Scientist: The target is an SHSP (small heat shock protein) domain-containing protein from Agaricales, possibly just one domain of it.

Target sequence: MNCRADPSLYTLMVAALPPSITSDMVTISANKGDRLRINAQAWGGENAAHYEWQVSFPPRDVDLSRVQARFENGGLTVRVPRFSRW

Starting minibinder, 93 residues: MLLFEIYVEDNKLVIKFNGKVVAEFELSKEEKEKLEKFFKEYGPIFIESKHVEYEFDDEDGNVILRVRLRVKSNGRVRVKIYDKNGKLLKKID

Co-folded model of the target and the binder:
């Protein structure tokens, strides 16, 4: 998983997920401001593809109430807005 | 568009999908007090995703509620609401 940090936005990118994973299988799990979990679980039980990423942010760095996730061409992009700092 | 919105109104947790209310859940007094404090500080939740889990934590880091939102293949929205111990409180299909 790659992360790009811009002043106002983190962009998290996961490329080349197997074709067995579709957008229906991707879960974004968040809490108020410091923990983001991304889960991709293919159907098929114990032997199915399974990916999990957990990202922790410094206190008050990000707004996890405004996460945007897009799944295109086997790639997952998750945009996480940052709070402005002076 | 796949936009979920979550907020508190009239003692209820309200969940919208693409601008339409898809679920309402009546809050206990304690839940209401804690969630109103959360939404006053952070504002409504707007998450663009097909499948969302959101954990509401109080100021001490304790879980208040968890919400799981899913857009089904037929385009309808499933909502599940869990208490602090992981017990399913409500399922809306």
């Amino acid at each position: 998983m790659n992360c790009r940090a811009d002043p106002s936005l983190y962009t998290l990118m996961v490329a080349a997920l197997p074709p067995s994973i579709t957008s229906d299988m991707v879960t974004i799990s968040a809490n108020k401001g410091d923990r983001l979990r991304i889960n991709a679980q293919a159907w098929g039980g114990e032997n199915a593809a399974h990916y999990e990423w957990q990202v922790s942010f410094p206190p008050r760095d990000v707004d996890l109430s405004r996460v945007q996730a897009r799944f295109e061409n086997g790639g997952l992009t998750v945009r996480v807005p940052r709070f402005s700092r002076w | 568009m796949l936009l979920f919105e979550i907020y508190v109104e009239d003692n209820k947790l309200v969940i919208k999908f693409n601008g339409k209310v898809v679920a309402e859940f009546e809050l206990s007094k304690e839940e209401k007090e804690k969630l109103e404090k959360f939404f006053k500080e952070y504002g409504p939740i707007f998450i663009e995703s097909k499948h969302v889990e959101y954990e509401f934590d109080d100021e001490d880091g304790n879980v208040i509620l968890r919400v799981r939102l899913r857009v089904k293949s037929n385009g309808r929205v499933r909502v599940k609401i869990y208490d602090k111990n992981g017990k399913l409180l409500k399922k809306i299909d």

Where does the binder sit?

Colleague: Against two stretches of the target, S23 to K32 and L64 to A69. Binder strand 5 pairs with the first through backbone hydrogen bonds, and strand 4 with the second. All structures and outcomes here are computed, and only experiments could confirm them.

Scientist: The first design combines the binder edits E55->N and D58->G. What do they change?

Colleague: On strand 5, E55 pairs with target A30 and forms a salt bridge with R35, while loop residue D58 bonds to target K32 through its backbone. The design ranks about level with the start, which remains the parent, the design we build on. N55 keeps only the pairing, G58 has no steady contact, and binder H51 gains contacts with target D24 and V26. Gains and losses may cancel.

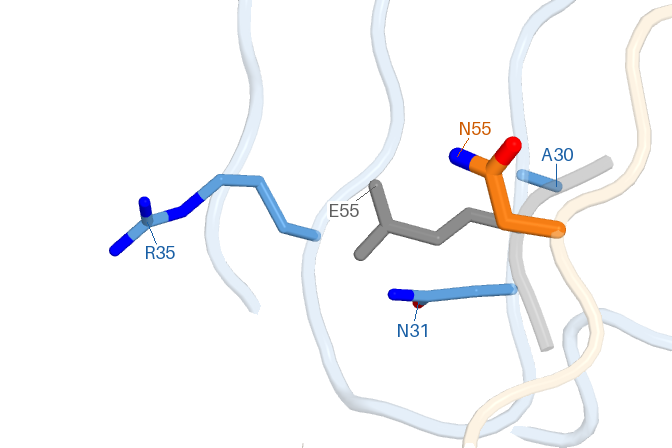
E55->N near target A30, N31 and R35, with the old side chain gray, the new one orange and target residues blue. Throughout, dashed lines are the polar contacts of just the one model drawn; the text follows the consensus of the predictions, so the two can differ.

Scientist: What about H51->Q, on the same strand?

Colleague: H51 rests against target T27, hydrogen bonds to it, and pairs with I28. Glutamine ranks better and is carried forward. It trades the T27 hydrogen bond for one to the backbone of target D24, while binder E48 and Y54 lose hydrogen bonds to target Q68 and N31. A flexible amide may fit here more easily than a ring.

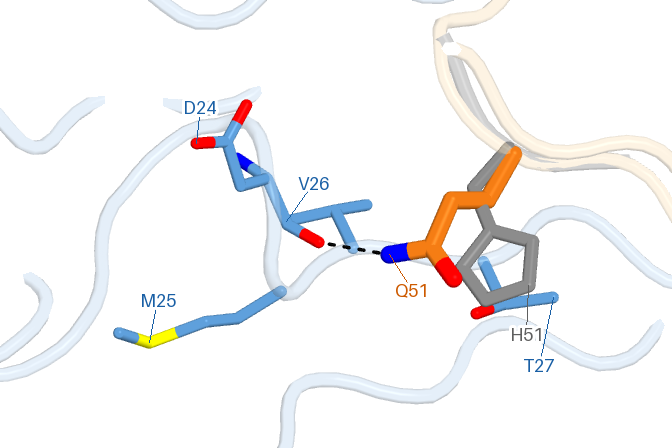
H51->Q beside target D24, M25, V26 and T27.

Scientist: And E48->L, on strand 4?

Colleague: E48 pairs with target V67 and A69, lies against Q68 and forms a salt bridge with the target's R70. Leucine ranks far worse, so glutamate stays. No reliable pose emerges, but a branched, nonpolar side chain plausibly suits these polar neighbours poorly.

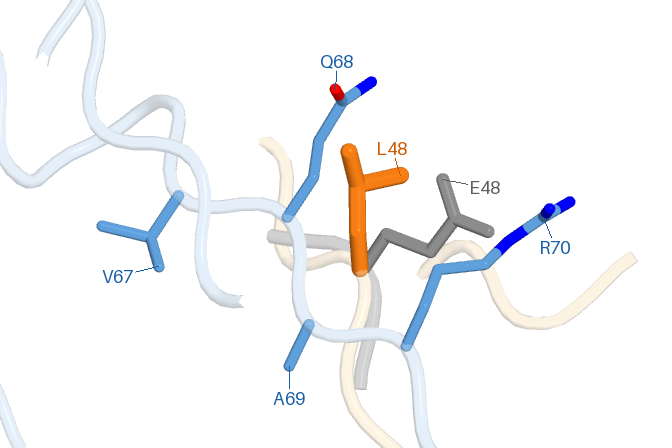
E48->L overlaid on the parent's pose, with target V67, Q68, A69 and R70.

Scientist: How does E53->M fare?

Colleague: On strand 5, E53 pairs with target I28 and A30, hydrogen bonds to S29 and forms a salt bridge with R37. This design ranks worse than the parent and is dropped. Methionine retains only the I28 pairing, suggesting that the carboxylate's polar contacts help hold the strand in place.

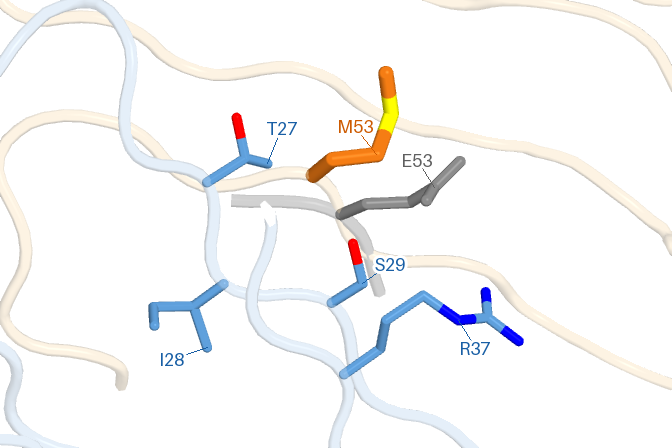
E53->M with target T27, I28, S29 and R37.

Scientist: What happens next door, with Y54->E?

Colleague: Y54 lies against target A30 and N31 and hydrogen bonds to the K32 backbone. The design ranks far worse, and tyrosine is kept. The binder can no longer be placed with confidence, perhaps because a charged carboxylate cannot replace the ring's broad packing surface.

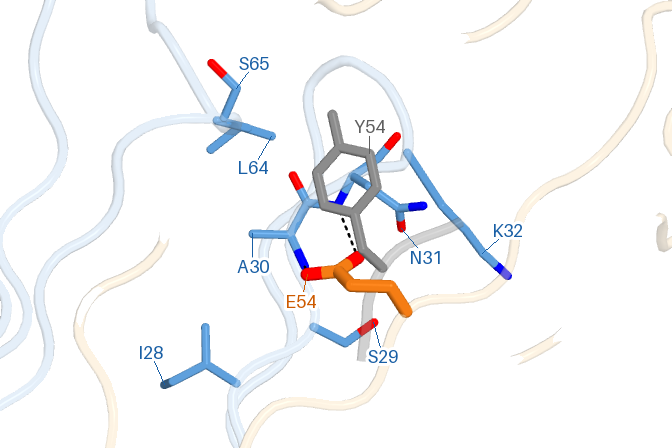
Y54->E among target I28 to K32, L64 and S65.

Scientist: What does Q51->G do?

Colleague: It removes the side chain that touches target T27 and bonds to the D24 backbone. The result ranks far better and becomes the parent. G51 pairs with target V26 as well as I28. The binder's own R70, on strand 6, now hydrogen bonds to target T27 and the backbones of D24 and V26, although binder K50 loses its salt bridge to D24. Glycine's small size and backbone freedom probably let the strands pair further along.

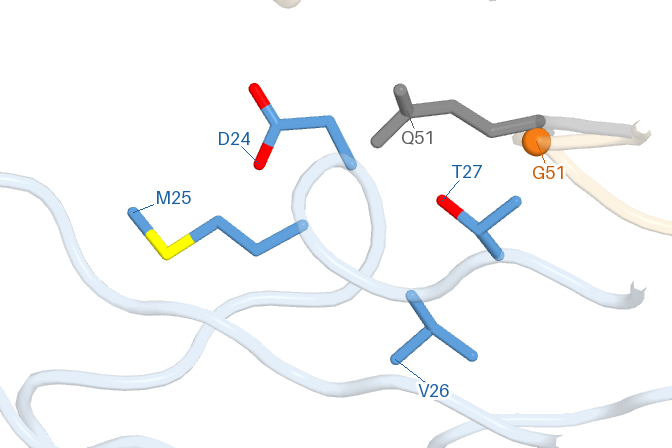
Q51->G beside target D24, M25, V26 and T27.

Scientist: And F46->Q together with K50->T?

Colleague: F46, on strand 4, pairs with target S65 and leans on R66. Loop residue K50 touches target S23 and D24, hydrogen bonding to S23. Together the edits rank better, and both enter the parent. Q46 keeps just the pairing, while T50 keeps the packing and bonds to the backbones of target S23 and V26. Binder Y42 also gains a bond from its backbone to target R66. Threonine's short hydroxyl-bearing side chain may secure the loop, but neither edit can be credited alone.

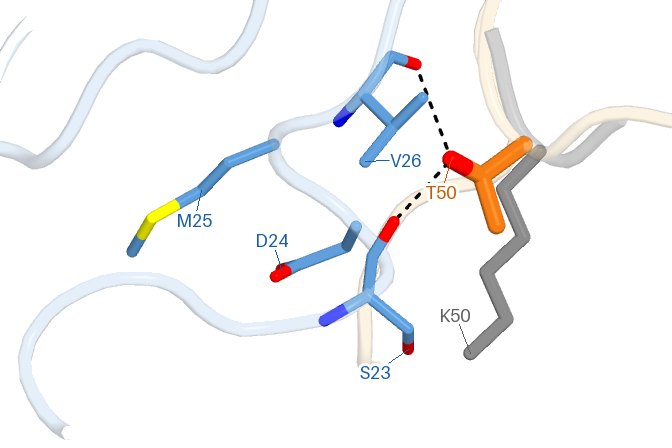
K50->T with target S23, D24, M25 and V26.

Scientist: How about I47->V with the binder's R70->M?

Colleague: I47, on strand 4, sits against target S65, and binder R70 makes those hydrogen bonds to target D24, V26 and T27. The pair ranks far worse, and neither is kept. There is no dependable pose to inspect. Valine offers less bulk and methionine lacks arginine's hydrogen bond donors, so either or both could be responsible.

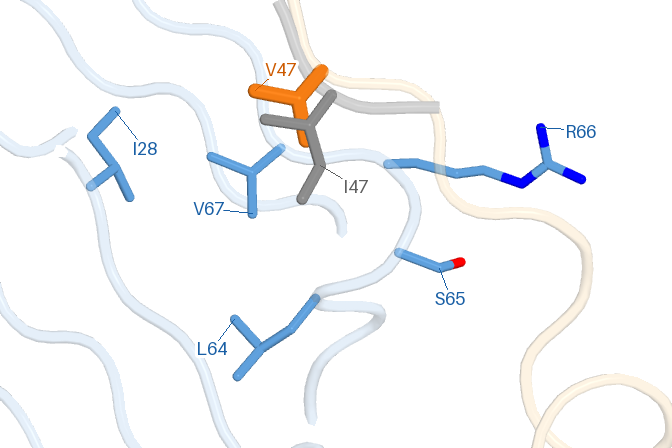
I47->V near target I28 and L64 to R66, along with V67.

Scientist: What comes of D57->P?

Colleague: D57, at the end of strand 5, hydrogen bonds to target N31. Proline ranks worse, leaving the parent unchanged. It touches target K32, but the N31 bond disappears, as does the bond from binder D58's backbone to K32. Its rigid ring may bend the adjoining loop out of position.

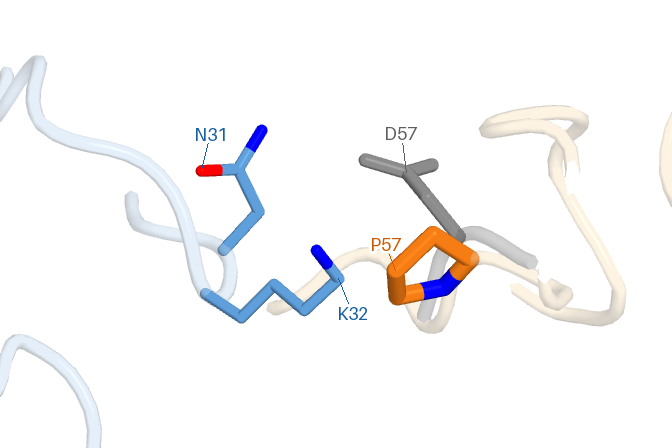
D57->P beside target N31 and K32.

Scientist: And Q46->E?

Colleague: Q46 meets the target through backbone pairing with S65. The ranking hardly moves, so glutamine stays. E46 keeps the pairing and adds a salt bridge to target R66, whose benefit may be offset by the cost of drawing the charges away from water.

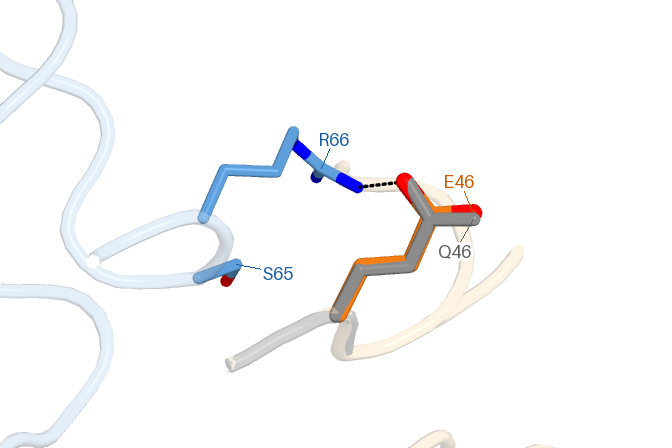
Q46->E beside target S65 and R66.

Scientist: Where does I47->K land?

Colleague: This replaces the isoleucine resting on target S65. It ranks far worse than the parent and is discarded. No trustworthy pose is found, and that modest contact hardly explains so large an effect. Possibly strand 4 needs nonpolar packing here, which a charge disrupts.

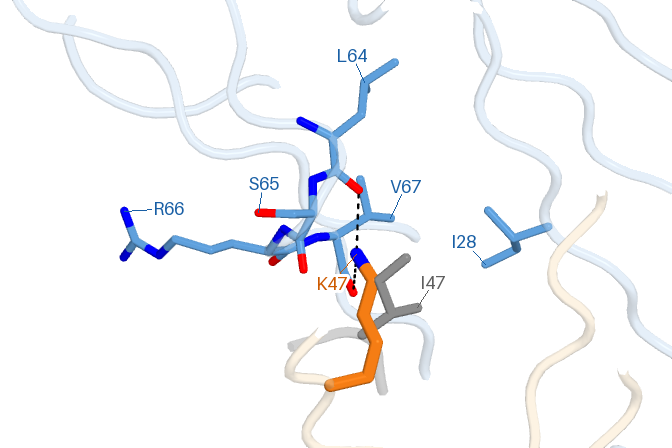
I47->K near target I28 and L64 to V67.

Scientist: What about G51->V combined with E53->D?

Colleague: G51 pairs with target V26 and I28, while E53 pairs with target I28 and A30 and bonds to S29. This combination ranks far worse and is set aside. D53 preserves those contacts, but V51 loses its pairing and instead touches target D24 and T27. Nearby, binder S49 and T50 lose packing, despite new polar contacts elsewhere. Crowding by valine seems likely, though this design doesn't isolate it.

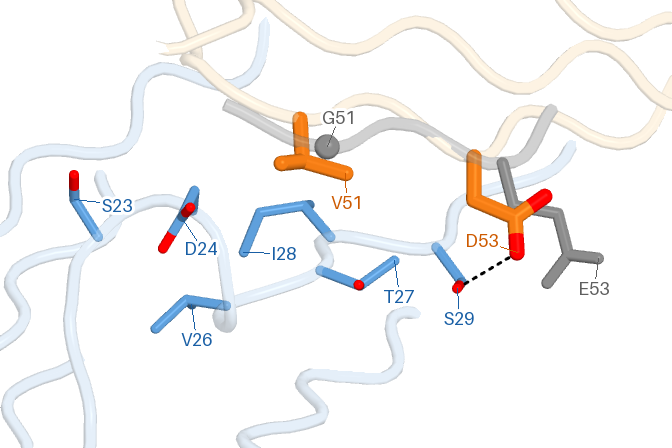
G51->V and E53->D with target S23, D24 and V26 to S29.

Scientist: And G51->K alone?

Colleague: Again the edit replaces the glycine paired with target V26 and I28. Lysine ranks far worse, so glycine remains. K51 lies along target M25, V26 and T27 and still pairs with I28, but the V26 pairing goes, and binder T50 loses much of its contact. Side-chain packing apparently cannot repay that loss.

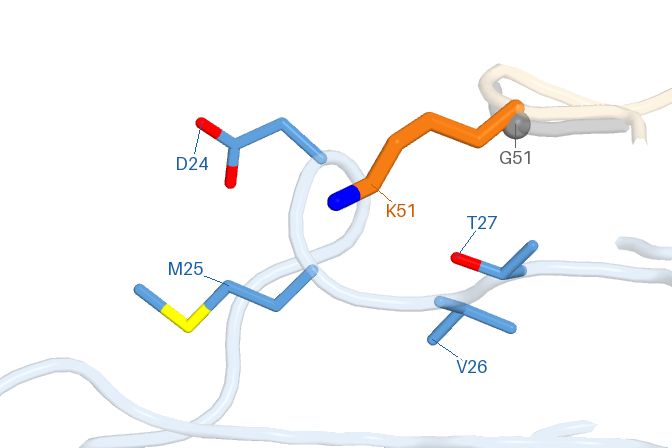
G51->K beside target D24, M25, V26 and T27.

Scientist: How does I47->G compare with the parent?

Colleague: With the side chain that touches target S65 removed, the design ranks far worse and is not kept. Its placement on the target is uncertain. Taken with lysine, this suggests a need for nonpolar bulk, and glycine may also loosen the strand.

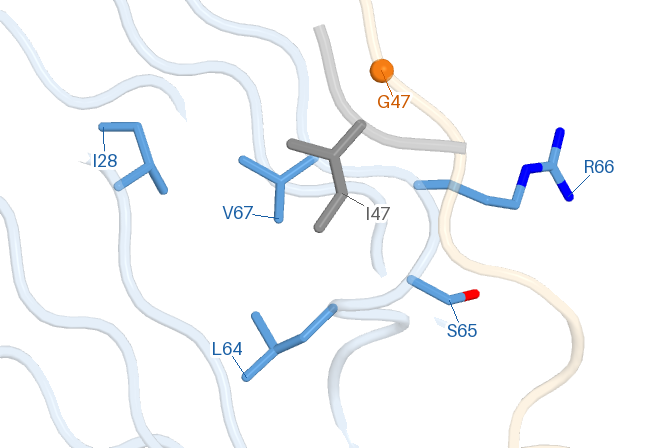
I47->G near target I28 and L64 to V67.

Scientist: What of G51->Y?

Colleague: An aromatic ring goes where glycine pairs with target V26 and I28. It ranks far worse, and the parent stands. Y51 touches target T27 and keeps the I28 pairing, but loses V26, while binder S49 and T50 lose packing. A side chain here seems to prop the loop away from the target.

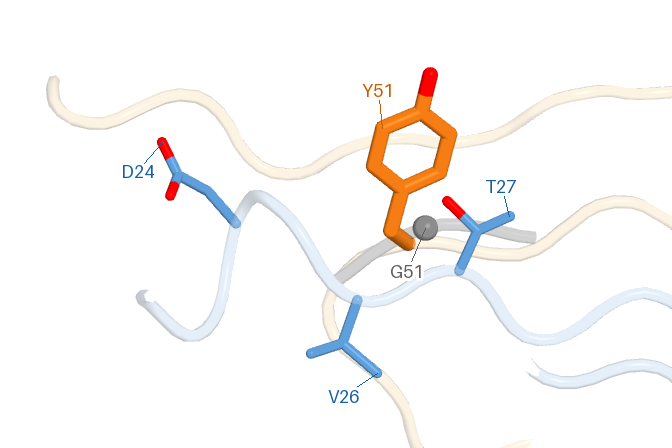
G51->Y beside target D24, V26 and T27.

Scientist: And E59->H?

Colleague: Loop residue E59 only grazes target K32. The design ranks about the same, so the parent is retained. Histidine makes similarly faint contact, probably because this position lies at the fringe of the interface.

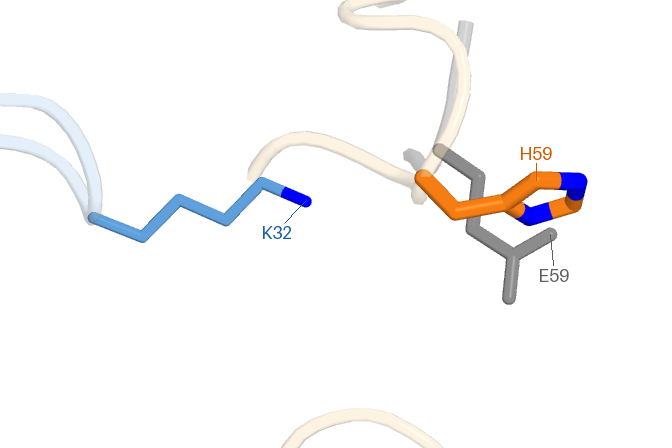
E59->H near target K32.

Scientist: Which design is best overall?

Colleague: The one carrying F46->Q, K50->T and H51->G. It ranks far better than the start, and its interface is confidently predicted.

Its sequence: MLLFEIYVEDNKLVIKFNGKVVAEFELSKEEKEKLEKFFKEYGPIQIESTGVEYEFDDEDGNVILRVRLRVKSNGRVRVKIYDKNGKLLKKID

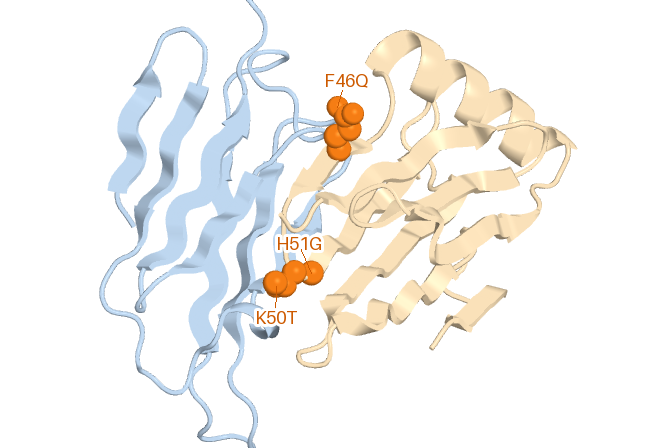
The whole final complex, with the target pale blue, the binder pale orange and side chains that differ from the start as orange spheres.

Scientist: So what does this target want from a binder?

Colleague: The predictions favor backbone pairing along both stretches: binder positions 46 and 48 with target S65, V67 and A69, and binder positions 51, 53 and 55 with target V26, I28 and A30. At binder position 51 they prefer glycine, the only residue tried there whose backbone pairs with V26. Around it, binder T50 and R70 supply hydrogen bonds to the target's backbone, though neither is tested alone.

Elsewhere on the binder they favor nonpolar bulk at I47, an aromatic ring at Y54, and acidic side chains at E48, E53 and D57. Position 46 accepts glutamine or glutamate, and 55, 58 and 59 appear tolerant. They disfavor side chains at 51, lysine or glycine at 47, the nonpolar replacements tried at 48 and 53, glutamate at 54 and proline at 57. An extra salt bridge need not improve predicted binding, which seems to depend more on keeping the strands closely paired.